Substitutions in a minibinder against a DUF952 protein

The target is a DUF952 domain-containing protein from Chloroflexota, and the sequence used may be one domain of it.

Target sequence: MEGSKGYTNMATIFHIAPKDKWKRSSSRGQYTEESLQSEGFIHCSTAEQVVDTANKHFKGQSGLVLLKIDTSDIVSVIAYEANRDSGETYPHIFGPINHDAIKEVIEFPASSDGTFSLPSTLET

The site centres on target residues Thr71 to Arg84, which run from a helix through a loop into a strand. The target's Val77, Phe41 and Phe94 offer nonpolar surface, Glu81 and Arg84 carry charge, and several backbone groups are open to hydrogen bonding.

The starting binder has 67 residues: SEEARERLLKLAGKRGFVRPDQAEKMMRHMVKRGIDAEKYAERFEKAKDYEEARAVFHELIQEMQKQ

Predicted starting complex, target first:
Amino acid sequence: MEGSKGYTNMATIFHIAPKDKWKRSSSRGQYTEESLQSEGFIHCSTAEQVVDTANKHFKGQSGLVLLKIDTSDIVSVIAYEANRDSGETYPHIFGPINHDAIKEVIEFPASSDGTFSLPSTLET
Amino acid sequence: SEEARERLLKLAGKRGFVRPDQAEKMMRHMVKRGIDAEKYAERFEKAKDYEEARAVFHELIQEMQKQ
């Protein structure tokens, strides 16, 4: 439990995924997507970032889930990199996400106007 | 060498790429793959801006995860 304050919040990151893509990954034991080939990493967010990310890039989409990832259990390298547009730093996973690191899969529906809000289970 | 690996991680950490909770994992990856840490540390030091440093970091990660 040493040094866990503040670091506990940084130990958990989230990835917004189509529910059907997530479900198809179960036969492989790991989650992958096209960004690994096109950019070299999977885009992730902290709890504080995920709603803004959803509203910028996923607005109006349905069938989404949040993959809750424990960074201590992930096999692939994680780096924290600044977004060119905002300068804000986001977690990036440079490889597949092993299912062992995915601790929870949370339904992430849009509101009637197509916008997203933070699921109540993630509020502290 | 161990000194070169430590220097490389300090350089990457100062740029924010590597958080303290991930540093030991990265060290283990570098050792396992036989990474030329001195080469990468030198390239990090020569990087003139964030984007150059990021490109060096991406090459390092790709080599660490190869094979």

Its fourth helix supplies most of the contacts, its second helix meets the target loop around Ile74, and its loop residue Phe17 pairs backbone to backbone with target Tyr80. All structures and binding outcomes here are computed, not measured. Each design is made from, and compared with, the best so far, called the working design.

1. R19H/H29L/Q65E leaves predicted affinity about the same. Binder His19 rests on target Met10 and Tyr80 as arginine did, and position 29 still only grazes the target. Binder Glu65 keeps a hydrogen bond to the backbone of target Val77 but loses that to Phe94. A new bond from binder Gln22 to the backbone of target Ile78 may compensate. The starting sequence remains the working design.

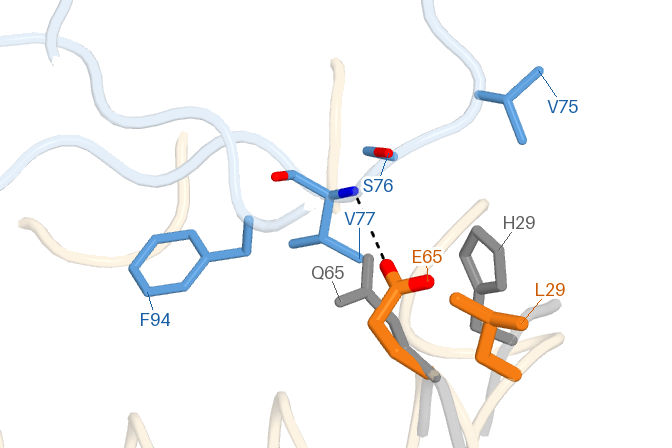
Q65E and H29L, with old side chains gray and new ones orange, beside target Val75, Ser76, Val77 and Phe94 in blue. Dashes in these pictures mark polar contacts in a single prediction; the text goes by what most predictions agree on, which may be fewer bonds.

2. F17L/R19V/E51R is predicted to weaken binding. In the binder loop, Leu17 loses the backbone pairing with target Tyr80, and the short Val19 no longer reaches target Met10. Reversing the charge at binder position 51 removes the salt bridge to target Arg84. Any of these losses could contribute.

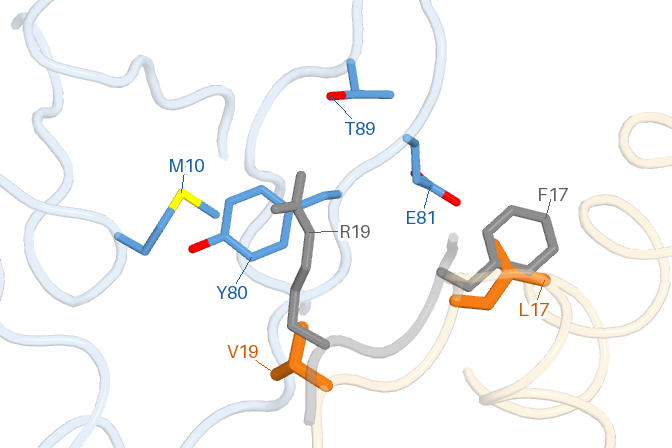
F17L and R19V with target Met10, Tyr80, Glu81 and Thr89.

3. With F17Y/R19H/Q22E, predicted affinity falls. Binder Tyr17 preserves the backbone pairing but lies against target Tyr80 instead of Glu81, while binder His19 leaves target Met10 and Tyr80 for Tyr7. Binder Glu22 gains a hydrogen bond to the backbone of target Ile78, apparently too little to offset the rearranged loop contacts.

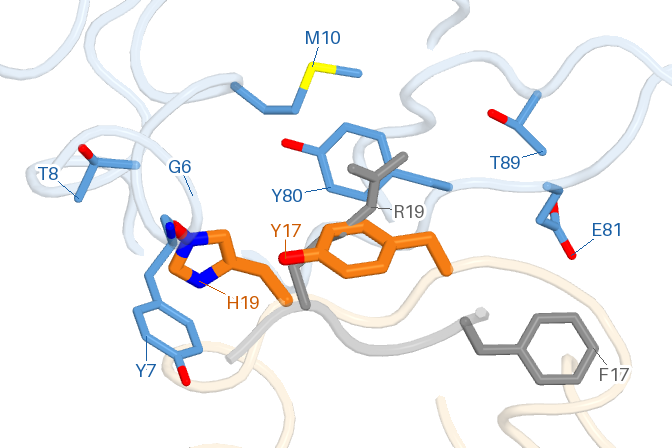
F17Y and R19H with target residues including Tyr7, Met10, Tyr80 and Glu81.

4. E51Y/H58L/I61L is predicted to impair binding severely. In the working design's fourth helix, Glu51 pairs with target Arg84, His58 sits against target Phe41 and Phe94 while hydrogen bonding to Glu81, and Ile61 covers target Val77 and Phe94. The variant cannot be placed reliably, so its contacts are unknown. Leucine cannot make histidine's side-chain hydrogen bond, which is one possible cause.

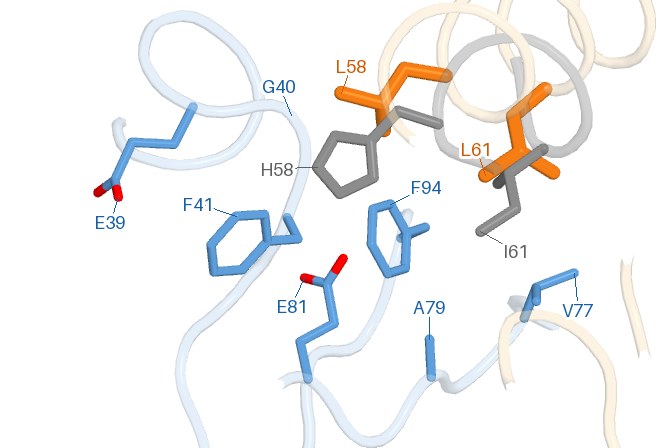
H58L and I61L with target residues including Phe41, Val77, Glu81 and Phe94.

5. Predicted affinity falls sharply with K25Y/E51A/F57H. Binder Tyr25 leans on target Val75 in place of lysine's hydrogen bond to the Ile74 backbone, and binder Ala51 cannot pair with target Arg84. Binder residue 57 moves from target Ala79 to Val77 and Phe94. The binder docks differently, suggesting that these substitutions together undermine the original arrangement.

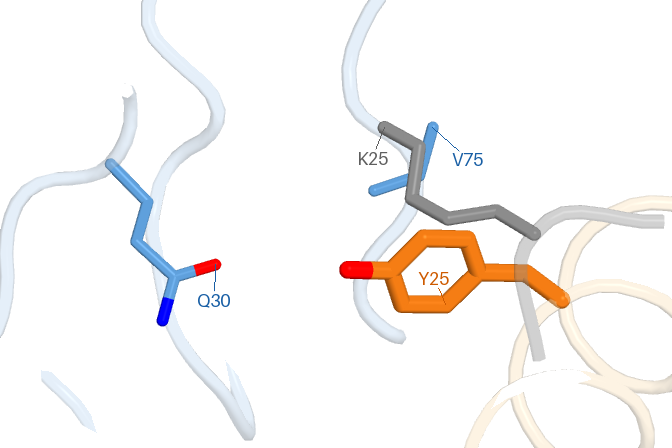
K25Y with target Gln30 and Val75, the old binder superimposed on the new pose.

6. R33A is predicted to strengthen binding. Neither arginine nor alanine at this second-helix position makes a lasting contact with the target, so the effect is probably indirect. Along the same helix, binder His29 gains a hydrogen bond to the backbone of target Val75 and contact with Val77, while binder Lys25 settles against target Ile74. Removing a long, charged side chain may let the helix sit more snugly. This becomes the working design.

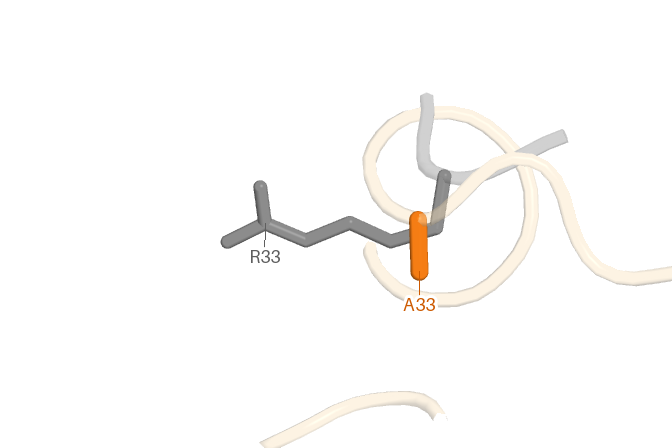
R33A, with no target residue near enough to draw.

7. K14E/Q22N/E51D is predicted to weaken binding greatly. In the working design, binder Gln22 hydrogen bonds to the backbone of target Thr71 and lies against Ile78, whereas the shorter asparagine only brushes Ile78. Binder Asp51 keeps the salt bridge to target Arg84, and position 14 stays off the interface. Lost reach at position 22 is a plausible cause, though the charge reversal at 14 could act indirectly.

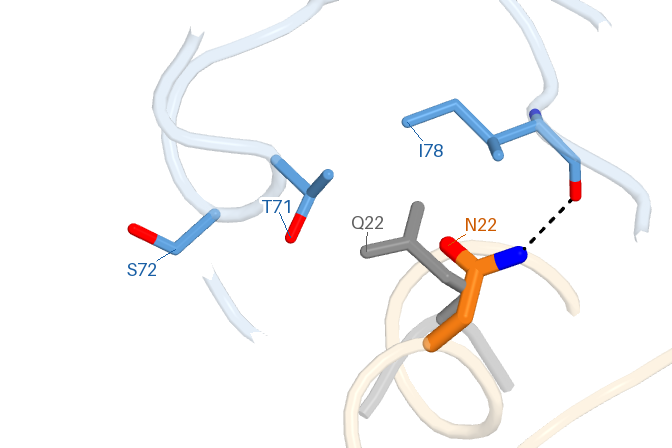
Q22N with target Thr71, Ser72 and Ile78.

8. R54H alone makes predicted affinity fall steeply. Arg54, on the binder's fourth helix, forms a salt bridge with target Glu81. Histidine still touches and hydrogen bonds to that glutamate, but it is shorter and mostly neutral. Binder Phe17 and Ile61 also lose contact with target Glu81 and Val77, respectively. This single substitution suggests that a hydrogen bond is a poor replacement for arginine's charge pairing here.

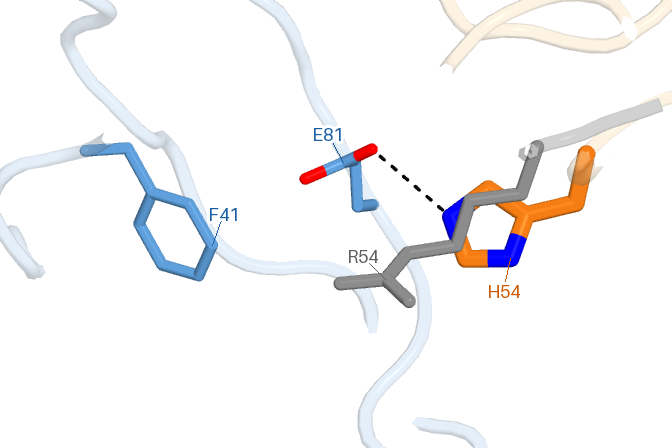
R54H with target Phe41 and Glu81.

9. R19P/K25Q/E51D is predicted to impair binding. Binder Pro19 retains target Tyr80 but gives up Met10. Binder Lys25 bonds to the backbone of target Thr71, Ile74 and Ser76, while glutamine reaches only that of Ile74 and Val75. This time binder Asp51 also loses target Arg84. Each new side chain is shorter, which may explain the thinner interface.

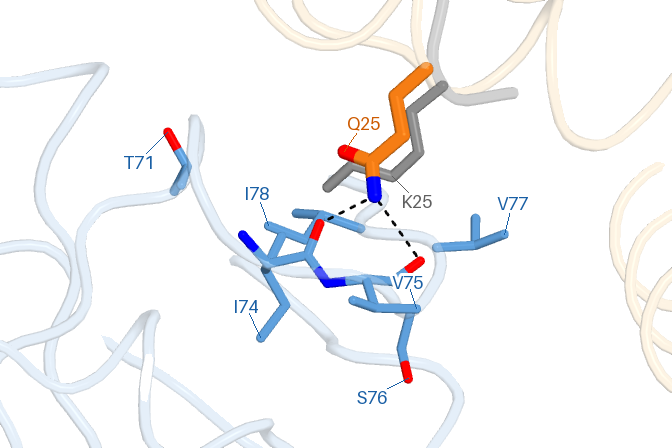
K25Q with target Thr71 and Ile74 through Ile78.

10. For G16L/E51D/F57R, predicted affinity falls a long way. Binder Arg57 trades phenylalanine's contact with target Ala79 for a salt bridge to Glu81. Binder Leu16 stays marginal, and Asp51 holds on to target Arg84. However, the binder shifts, and its Phe17, Lys25 and His29 each lose an interaction. An added salt bridge seems unable to make up for that wider disturbance.

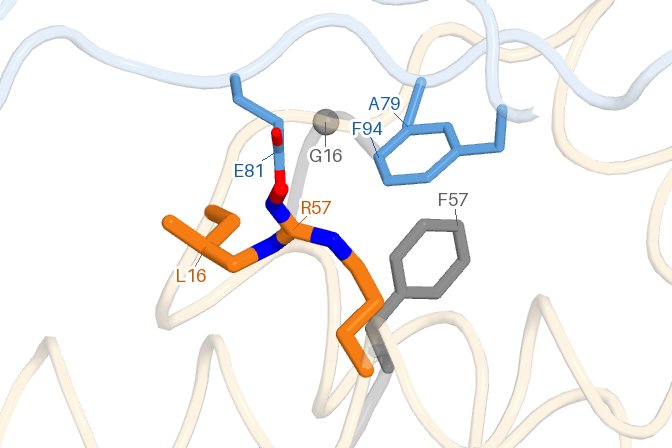
F57R and G16L with target Ala79, Glu81 and Phe94.

11. R19Y/Q22V/H58W is predicted to weaken binding. Binder Tyr19 exchanges contact with target Met10 for a hydrogen bond to Thr89, and the nonpolar binder Val22 loses the bond to the backbone of target Thr71. Binder Trp58 still hydrogen bonds to target Glu81, but its close packing moves from Glu81 to Gly40. With other contacts also gained, no clear cause emerges.

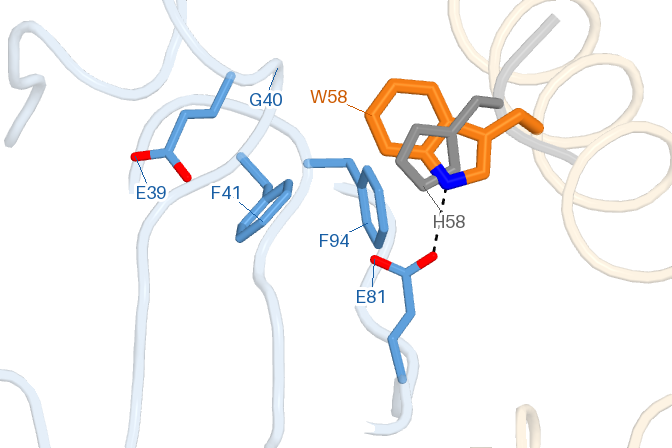
H58W with target Glu39, Gly40, Phe41, Glu81 and Phe94.

12. Q67N makes no appreciable difference to predicted binding. The binder's last residue has no stable target contact with either amide side chain, so shortening it plausibly matters little. The working design keeps Gln67.

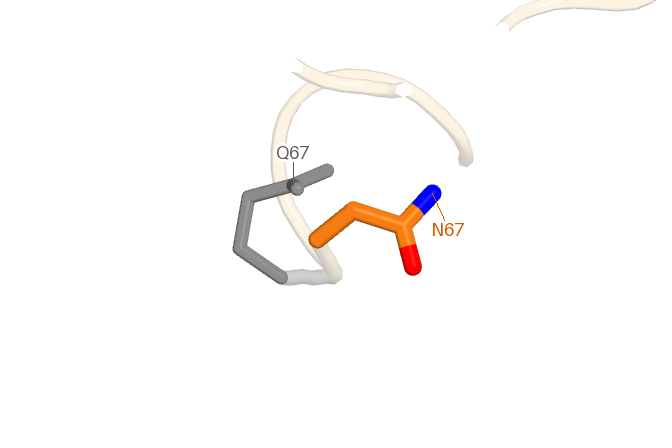
Q67N, with no target residue within drawing range.

13. Y50L/H58N/I61M is predicted to impair binding greatly. It replaces binder Tyr50, which touches target Ala82 and bonds to its backbone, along with binder His58 and Ile61, which both meet target Phe94. No dependable bound structure results. Losing aromatic rings and a branched side chain may spoil the fourth helix's fit, but the effects cannot be separated.

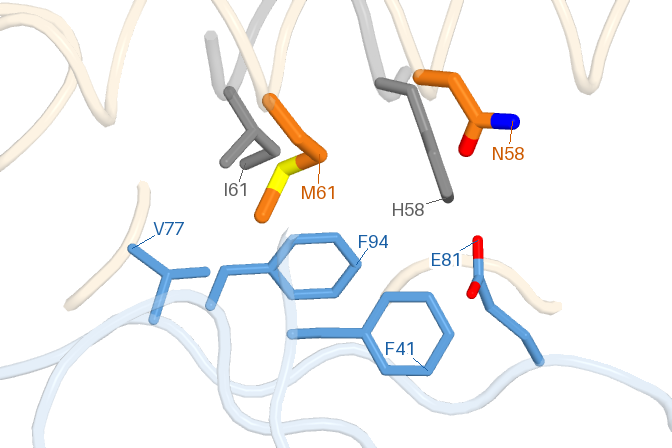
H58N and I61M with target Phe41, Val77, Glu81 and Phe94.

14. Predicted affinity falls with H29N. Binder His29 hydrogen bonds to the backbone of target Val75 and rests on Val77, while asparagine loses the bond and scarcely reaches Val77. Polarity alone appears insufficient here, and the ring probably supplies useful reach and surface.

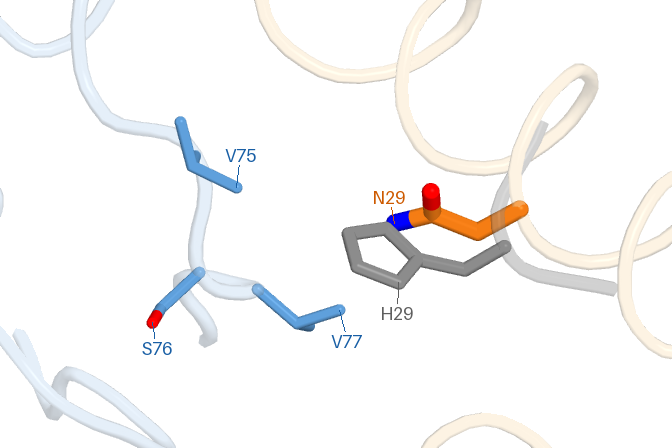
H29N with target Val75, Ser76 and Val77.

15. R19M/E51D/I61R is predicted to weaken binding drastically. The variant's placement is too uncertain to give new contacts. Binder Ile61 normally lies on target Val77 and Phe94, a nonpolar patch where arginine's charge would be costly to bury. That is a reasonable explanation, although the changes at binder positions 19 and 51 may contribute.

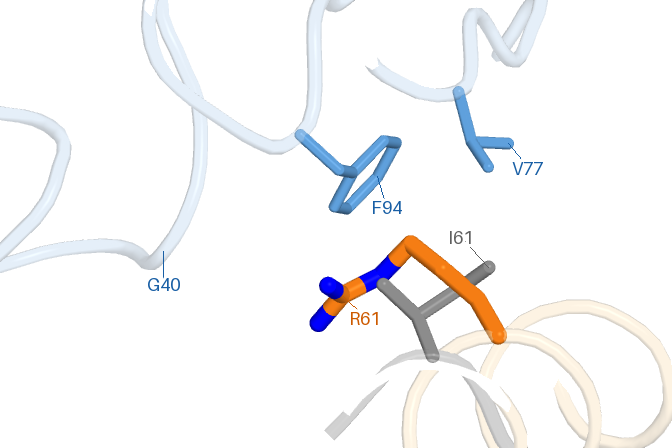
I61R with target Gly40, Val77 and Phe94.

16. With Q22H/F57L/M64I, predicted affinity rises. Binder His22 hydrogen bonds to target Thr71 and lies against both Thr71 and Tyr80, where glutamine bonded to the Thr71 backbone and touched Ile78. Binder Leu57 keeps target Ala79 and adds Glu81, while binder residue 64 remains peripheral. A ring that both bonds and packs may suit position 22, though no design tests it alone. All three substitutions join R33A in the working design.

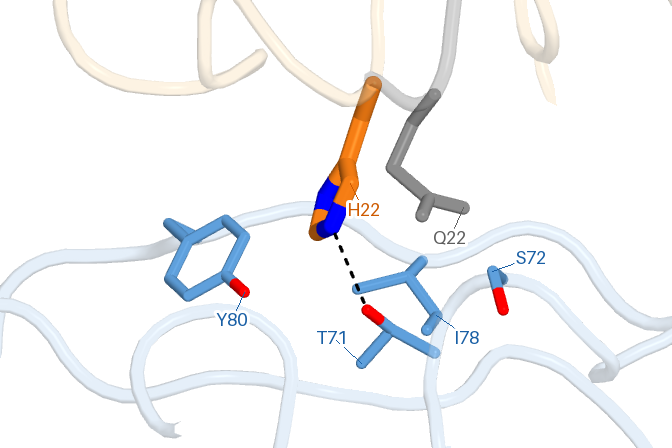
Q22H with target Thr71, Ser72, Ile78 and Tyr80.

17. H22I/R54K/L57H is predicted to impair binding sharply. Binder Ile22 fits against target Thr71, Ile78 and Tyr80 but loses the hydrogen bond. Binder Lys54, though positive, forms no salt bridge with target Glu81, and binder His57 retains only target Ala79. Binder His58 also loses target Phe41. As in design 8, a large predicted loss accompanies removal of Arg54, although here other changes may share the responsibility.

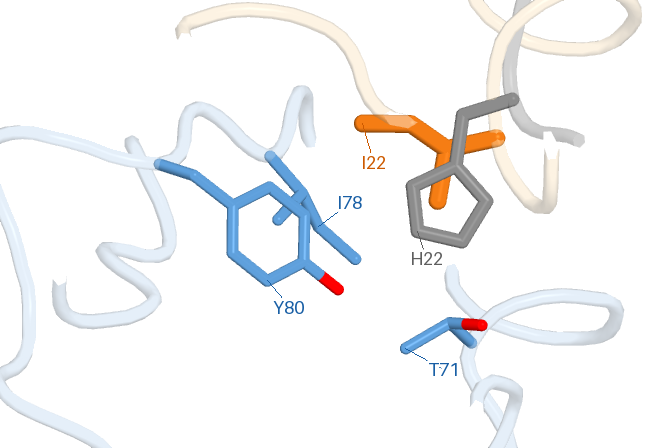
H22I with target Thr71, Ile78 and Tyr80.

18. A12L/R15F/Q65R is predicted to improve binding. Binder Arg65 keeps glutamine's hydrogen bond to the backbone of target Phe94 and also lays its longer side chain against that residue. Leu12 and Phe15, in the binder's first helix, make no persistent target contact but might influence the binder's own packing. Binder Lys25 gains a bond to the backbone of target Thr71, while binder Met26 and Leu57 lose target Val77 and Ala79, respectively. The gain belongs to the set, which is carried forward.

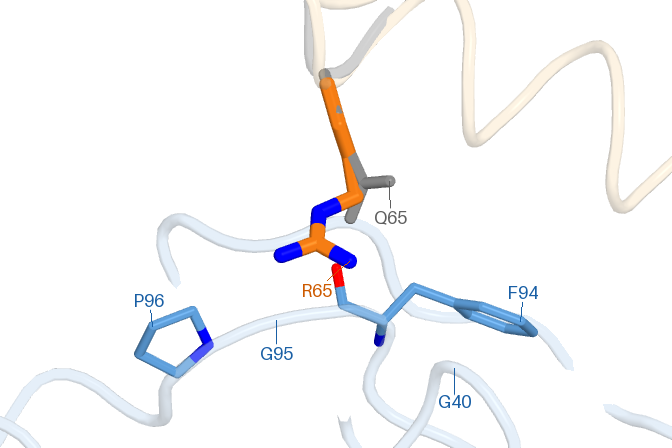
Q65R with target Gly40, Phe94, Gly95 and Pro96.

Design 18 is the best overall, carrying A12L/R15F/Q22H/R33A/F57L/M64I/Q65R. It is predicted to bind far more strongly than the starting design, and its interface is modelled with confidence.

Final sequence: SEEARERLLKLLGKFGFVRPDHAEKMMRHMVKAGIDAEKYAERFEKAKDYEEARAVLHELIQEIRKQ

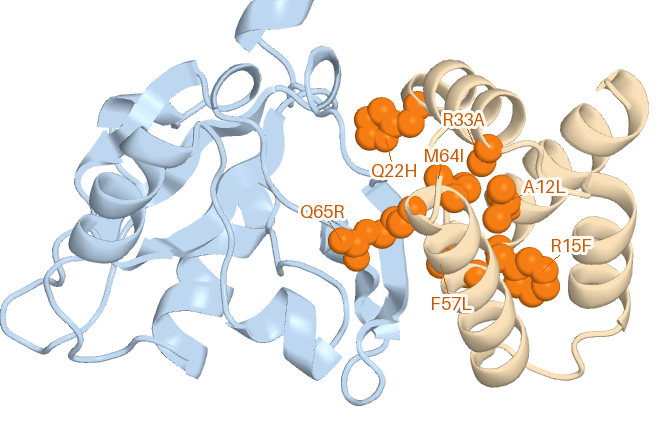
The final complex, with the target pale blue, the binder pale orange and side chains that differ from the start as orange spheres.

The predictions favor a binder whose fourth helix engages target Glu81 and the nonpolar surface nearby. Arginine at binder position 54 has the most direct support, through its salt bridge to Glu81. The favored helix also has a hydrogen-bonding histidine at 58, a branched nonpolar isoleucine at 61 over target Val77 and Phe94, and a nonpolar residue at 57. Binder Tyr50 and Arg65 bond to the target backbone at either end. Apart from 54, these positions are changed only in combinations, so their individual requirements are less certain.

On the second helix, the predictions favor hydrogen-bonding side chains with enough reach to meet target residues 71 to 77: His22, Lys25 and His29, with a small alanine at 33 off the interface. In the binder loop, they favor keeping Phe17 paired with the backbone of target Tyr80, and Arg19 against target Met10 and Tyr80. They disfavor replacing binder Arg54 with histidine or His29 with asparagine. Combinations that shorten binder residues 22 or 25, put histidine or arginine at 57, or alter 58 and 61 together also fare poorly, even in cases where new contacts appear.